The target is a NIPSNAP family protein from Rhodobacterales, or possibly one domain of it: MLTCIIQYQIAHHKRAQFQTYARMWGEAIPRNGAELRGYFAPHEGSATLGYGIYDIPSLAEYEAYRARLAQDPLARAAFDLARDEQLLIREDRTFLHRIDRA

The starting binder is a nanobody (VHH), numbered sequentially along its chain: QVQLQESGGGLVQAGGSLRLSCAASGRITSDAVFGWFRQAPGTEREFVAAINWSSGTAYYADSVKGRFTISIDKAKNTVYLQMNSLKPEDTAVYYCAASSRDSSGKPESYWGQGTQVTVSS

Backbone model:
Amino acid sequence: MLTCIIQYQIAHHKRAQFQTYARMWGEAIPRNGAELRGYFAPHEGSATLGYGIYDIPSLAEYEAYRARLAQDPLARAAFDLARDEQLLIREDRTFLHRIDRA
Amino acid sequence: QVQLQESGGGLVQAGGSLRLSCAASGRITSDAVFGWFRQAPGTEREFVAAINWSSGTAYYADSVKGRFTISIDKAKNTVYLQMNSLKPEDTAVYYCAASSRDSSGKPESYWGQGTQVTVSS
Repeated sequence: MLTCIIQYQIAHHKRAQFQTYARMWGEAIPRNGAELRGYFAPHEGSATLGYGIYDIPSLAEYEAYRARLAQDPLARAAFDLARDEQLLIREDRTFLHRIDRA
Repeated sequence: QVQLQESGGGLVQAGGSLRLSCAASGRITSDAVFGWFRQAPGTEREFVAAINWSSGTAYYADSVKGRFTISIDKAKNTVYLQMNSLKPEDTAVYYCAASSRDSSGKPESYWGQGTQVTVSS
């Protein structure tokens, strides 16, 4: 099981659009076979740093998941929203494994 | 499988209104999402509106907020796009799309053939 952490740098004055974007992913990610852990918007500290976090069984499943997203209308809606509103300055995706407590 | 048929397109003067319909045949699962997209010649297809079938939660592109409304008639298995205050920039082929599941319960996406909307000034 892998955890994907997406770190977003949200464009200035685009927090409302990021909230819409995150809600779209809240539906699209589980429909396409990943387990959403959550989307997170700035609260304190950085004013523009956001996160999306989900679990997926493997990188092979991630490739299949990405192929399904390419055809999923809500995922397309989220991609289009981000592009057309210039919502995101930066998006960094990291795949991690959890270290369990002993 | 789900088949989608758009209708309601046509020619309209700027400031006018149209209602597009997307009639779905086949099984609509409770977790389905429907969307409208549009494409003008020489441009990329763009998102217009989407709606969650069960909850009625709707999403809109900023360019259409306040002018367009997406809605559901579950009895008719139909999703509507009410387009008001139309502008020449809204001229495009409008496509209905759905995320649902096939007969085996696997996630599946479906796209319609499109309906032309032309807004004259």

The site is almost entirely helical. It combines the target's nonpolar M24, P73, L74 and A77 with charged residues such as E27, R31, D72, R76 and D80. The nanobody meets it with all three CDRs and with framework residues, including F37 and F47. All structures and outcomes here come from a structural model, so they are plausible predictions that no experiment has checked.

Problem: What does D31→L + R101→Y do to the starting design?

Solution: The predicted effect is strongly negative. The binder's D31 in CDR1 hydrogen-bonds through its backbone to the target's R31, which R101 in CDR3 only grazes. Leucine keeps that backbone but removes a negative charge near the arginine, a possible cost. The variant cannot be placed reliably, so its contacts are unknown.

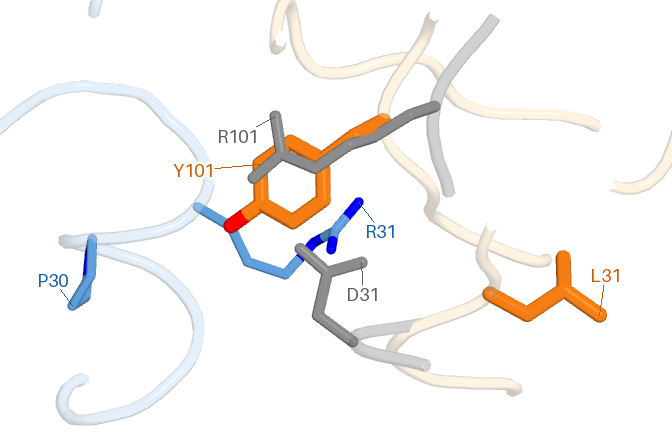
D31→L + R101→Y laid onto the earlier pose near the target's P30 and R31, with old side chains gray, new ones orange and target residues blue. Each close-up shows one of several predicted models, with close polar atoms joined by dashes; only those that persist from model to model count as bonds in the text.

Problem: How does Y59→Q + S99→R fare?

Solution: It is a far poorer predicted binder. Y59 in CDR2 lies against the target's R23, M24, E27 and L74 and hydrogen-bonds to E27. S99 in CDR3 touches the target's P73 and hydrogen-bonds to D72 and, through backbone, to R31. No dependable pose emerges: glutamine may miss the ring's broad contact, or arginine may crowd the serine's spot.

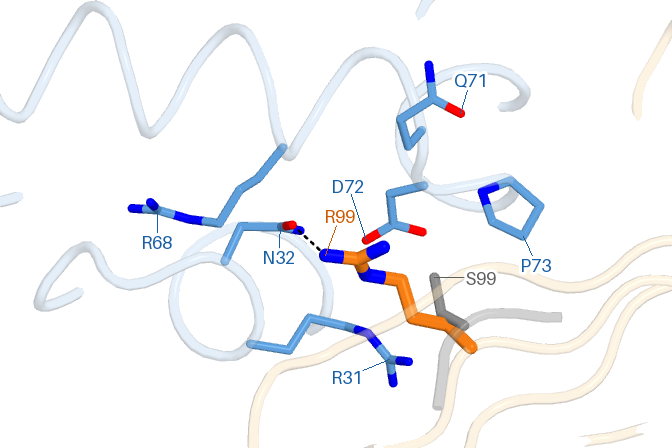
S99→R with the target's R31, D72 and P73.

Problem: What comes of Y59→W + R101→S?

Solution: The pair is predicted to impair binding severely, leaving the pose uncertain. Tryptophan is still aromatic but may be too large for the tyrosine's place against the target's R23 and M24. The loss of the binder's R101 could also contribute.

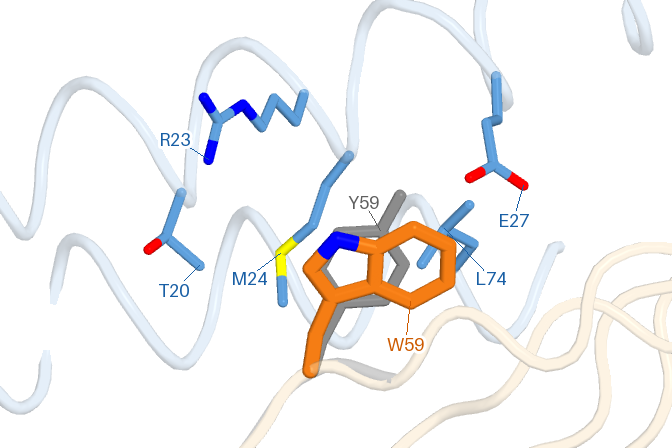
Y59→W laid onto the earlier pose by the target's R23, M24 and E27.

Problem: And D31→Y + A97→W?

Solution: This variant underperforms badly in silico and has no trustworthy pose. The binder's A97, at the base of CDR3, rests against the target's P73, where a methyl group may be all that fits. The other change again removes an acid near the target's R31.

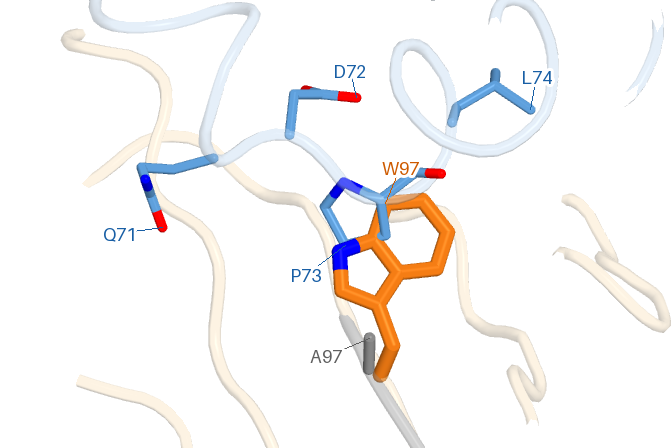
A97→W laid onto the earlier pose beside the target's P73 and L74.

Problem: What happens with S99→A + S100→D in CDR3?

Solution: Predicted binding diminishes sharply. Alanine lacks the hydroxyl that serine can offer the target's D72, while S100 only brushes the target's R31. An aspartate there might attract that arginine, but the variant's placement is too uncertain to show it.

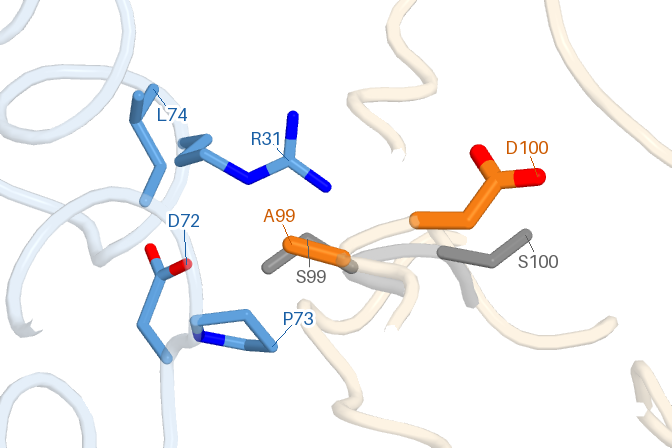
S99→A + S100→D near the target's R31, D72 and P73.

Problem: How does S99→T + S100→G compare with the best design so far?

Solution: It is a much poorer predicted binder, with no settled pose. Threonine keeps a hydroxyl, but its extra methyl may fit badly by the target's D72 and P73. Alternatively, glycine may loosen the loop.

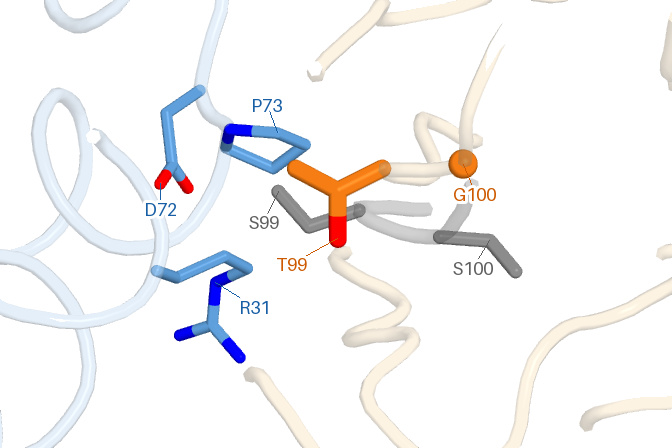
S99→T + S100→G beside the target's R31, D72 and P73.

Problem: What is the effect of S99→G + R101→T?

Solution: The predicted effect is heavily negative, and the docking is unreliable. Glycine leaves no side chain to bond with the target's D72 and may make CDR3 more flexible. Threonine replaces a residue with only marginal contact, though its share is unknown.

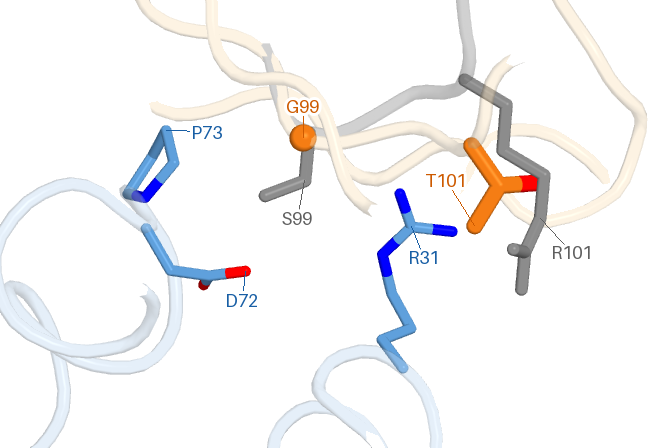
S99→G + R101→T laid onto the earlier pose near the target's R31, D72 and P73.

Problem: Where does N52→H + S100→G lead?

Solution: It underperforms in silico by a wide margin. N52 in CDR2 touches and hydrogen-bonds to the target's E27. Histidine's rigid ring may sit awkwardly there, or the CDR3 glycine may be responsible; without a credible pose, the cause stays open.

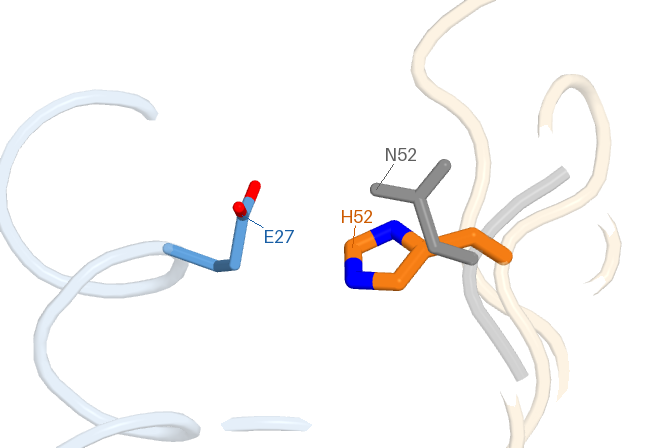
N52→H next to the target's E27.

Problem: What about V33→I + Y59→D?

Solution: These changes are predicted to diminish binding greatly, and the pose is unresolved. V33 in CDR1 touches the target's L74, and isoleucine adds just one carbon. Aspartate is the likelier culprit, since it removes the ring and puts a negative charge near the target's E27.

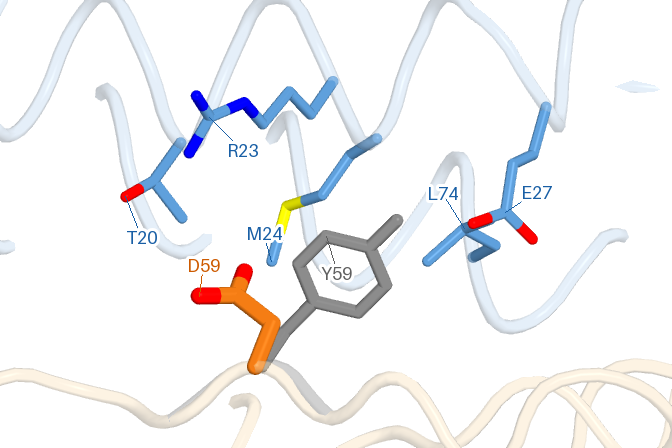
Y59→D laid onto the earlier pose by the target's R23, M24 and E27.

Problem: How does the design respond to Y59→K + S99→D?

Solution: Predicted binding is badly impaired, with no firm placement. Lysine could pair with the target's E27, but it has no flat face for M24 and brings positive charge near R23. Aspartate at the binder's position 99 may be repelled by the target's D72.

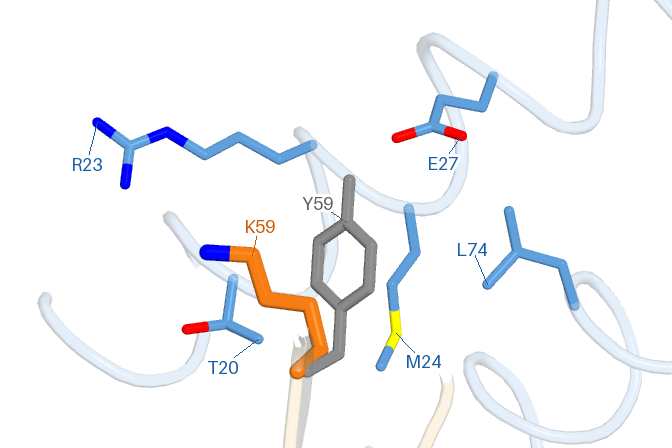
Y59→K laid onto the earlier pose by the target's R23, M24 and E27.

Problem: What follows from S99→L + R101→W?

Solution: The result is a far poorer predicted binder whose pose is in doubt. Both changes put bulky, water-avoiding groups near the target's charged R31, and leucine cannot replace serine's hydrogen bond to D72. Either could be costly.

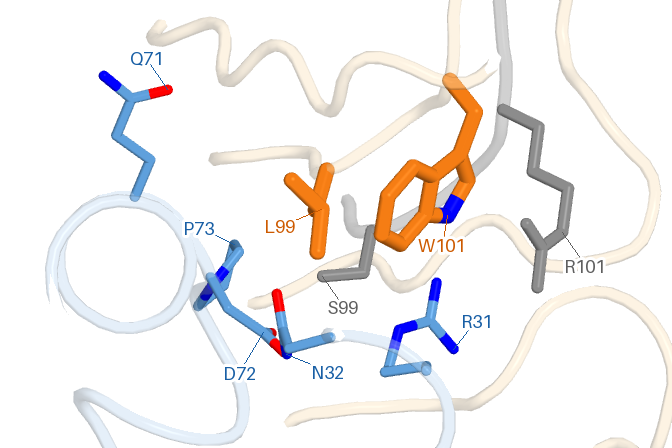
S99→L + R101→W near the target's R31, D72 and P73.

Problem: What does Y59→Q + S100→F do?

Solution: It underperforms heavily in silico and cannot be positioned with confidence. Glutamine has now lost ground with two different partners, which suggests that the ring against the target's R23 and M24 matters. Phenylalanine near the target's R31 may add a cost of its own.

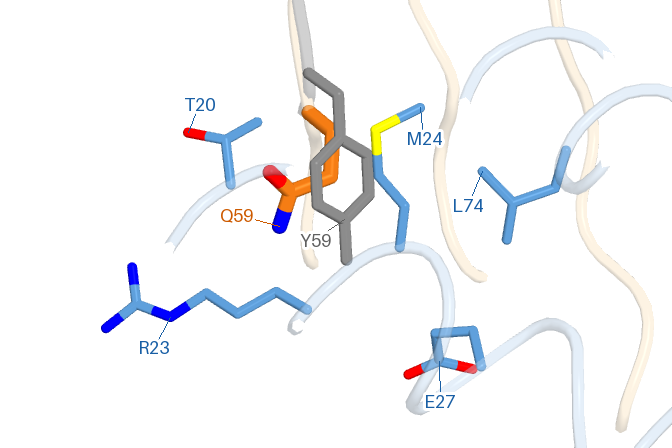
Y59→Q with the target's R23, M24, E27 and L74.

Problem: How does A97→H + E108→W turn out?

Solution: The predicted effect is strongly negative, and no reliable complex results. The binder's E108 in CDR3 has no lasting contact with the target. Histidine, like tryptophan earlier, may be too big for alanine's place against the target's P73. None of the changes up to here is carried forward.

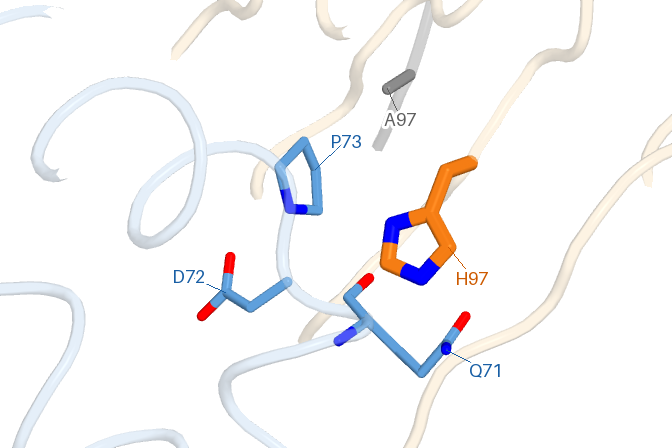
A97→H beside the target's Q71, D72 and P73.

Problem: What is the effect of Y59→F + A98→G?

Solution: The pair is predicted to improve binding, and both changes are kept. F59 gives up the hydrogen bond to the target's E27 but still lies against R23, M24, E27 and L74. Given the results with Q, W, D and K, a ring of this size seems to matter more than the hydroxyl. G98 in CDR3 only skims the target's P73, as alanine did, and the binder's W111 gains contact with the target's R76. Neither change can be credited alone.

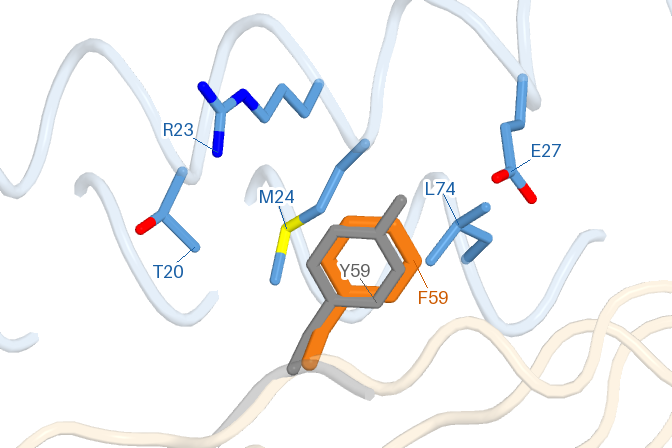
Y59→F with the target's R23, M24, E27 and L74.

Problem: What does S104→R + P107→L do to the best design so far?

Solution: It outperforms that design in silico and replaces it. In CDR3, P107 touches the target's R68, whereas L107 lies against R31 and N32, perhaps using the nonpolar stem of the arginine. The binder's S109 gains contact with the target's P73, while its D31 loses a salt bridge that the previous design makes with the target's R31. Position 104 has no steady contact before or after, so contacts reveal nothing of its role.

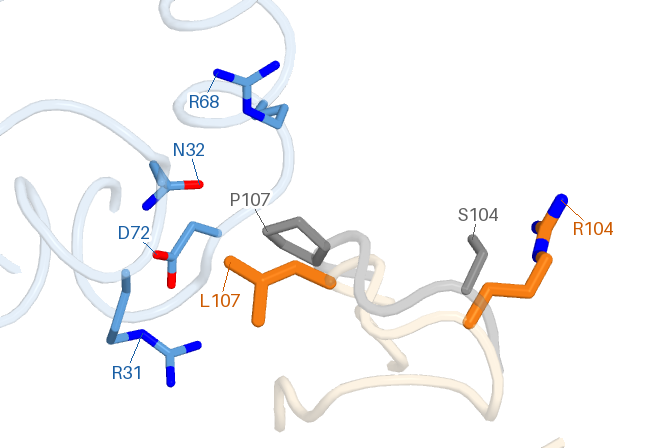
S104→R + P107→L with the target's R31, N32, R68 and D72.

Problem: And V33→I + N52→L on top of those?

Solution: This combination is predicted to boost binding and is carried forward. The binder's V33 by now touches the target's R31 and L74, and I33 reaches P73 as well. L52 exchanges asparagine's hydrogen bond to the target's E27 for nonpolar contact with the same residue, while the binder's F59 loses touch with E27 and L74. A closer nonpolar fit may outweigh those losses, though the two changes are not separated. V33→I also appears in the losing step with Y59→D, which strengthens the suspicion against that aspartate.

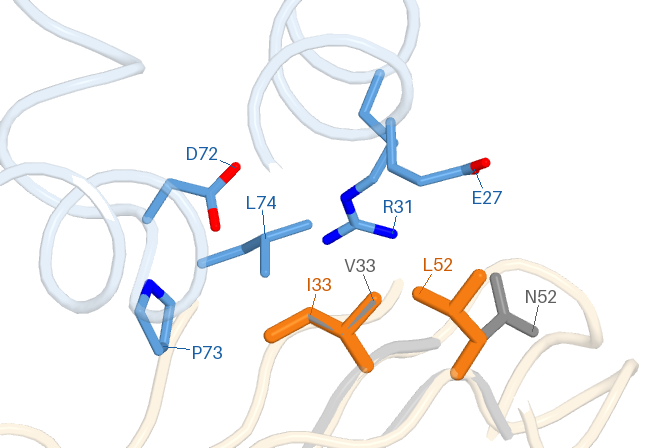
V33→I + N52→L with the target's E27, R31, P73 and L74.

Problem: How does I33→L + S99→Y compare?

Solution: It is a poorer predicted binder and is not kept. The pose shifts, and L33 retains only the target's L74, losing R31 and P73. S99 hydrogen-bonds to the target's R31 and touches P73; Y99 instead lies along P73, R76 and A77 and hydrogen-bonds to D80. The large ring may push the binder into a less favorable position, or leucine's different branching may fit less well.

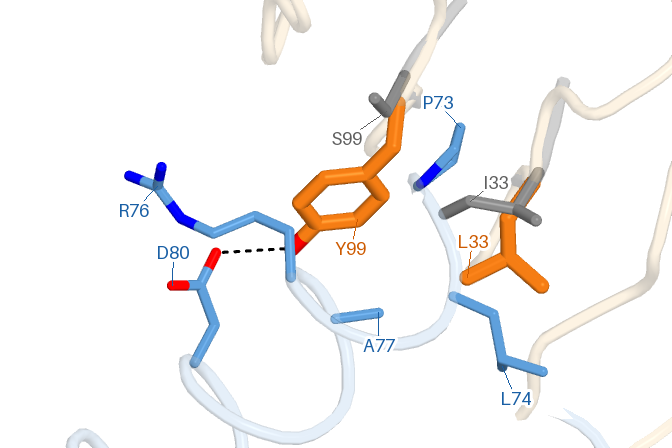
I33→L + S99→Y, with the old binder laid onto the new pose, near the target's P73, L74, R76 and D80.

The best design overall carries V33→I + N52→L + Y59→F + A98→G + S104→R + P107→L. It is a far better predicted binder than the start, and its interface is modelled with confidence.

Its sequence is: QVQLQESGGGLVQAGGSLRLSCAASGRITSDAIFGWFRQAPGTEREFVAAILWSSGTAFYADSVKGRFTISIDKAKNTVYLQMNSLKPEDTAVYYCAGSSRDSRGKLESYWGQGTQVTVSS

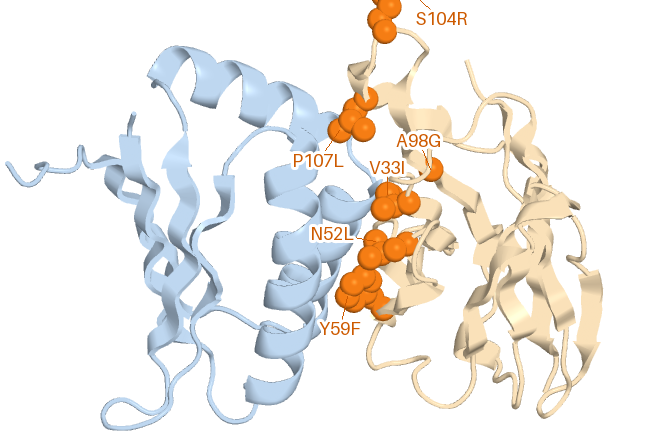
The whole final complex, with the target pale blue, the binder pale orange and the side chains that differ from the start as orange spheres.

The predictions favor a binder that covers the target's P73, L74, A77 and M24 with closely fitting nonpolar side chains. The binder's I33, F37 and A97 gather around P73, F47 covers M24, A77 and D80, and a six-membered aromatic ring at 59 lies against R23 and M24. Leucines at 52 and 107 suit the target's E27 and R31 respectively, so a charged target residue need not have a charged partner. Polar anchors remain: the binder's D31, S99 and R101 hydrogen-bond to the target's R31, S109 to Q71, and D62 to Q17.

The predictions also favor keeping the binder's serine at 99, since every variant replacing it loses ground. They argue against bulky rings at 97, and against tryptophan, glutamine or a charged residue at 59. Variants that replace the binder's D31, S100 or R101 also do poorly. Because all changes come in pairs, these preferences are inferences, best supported at positions 59 and 99.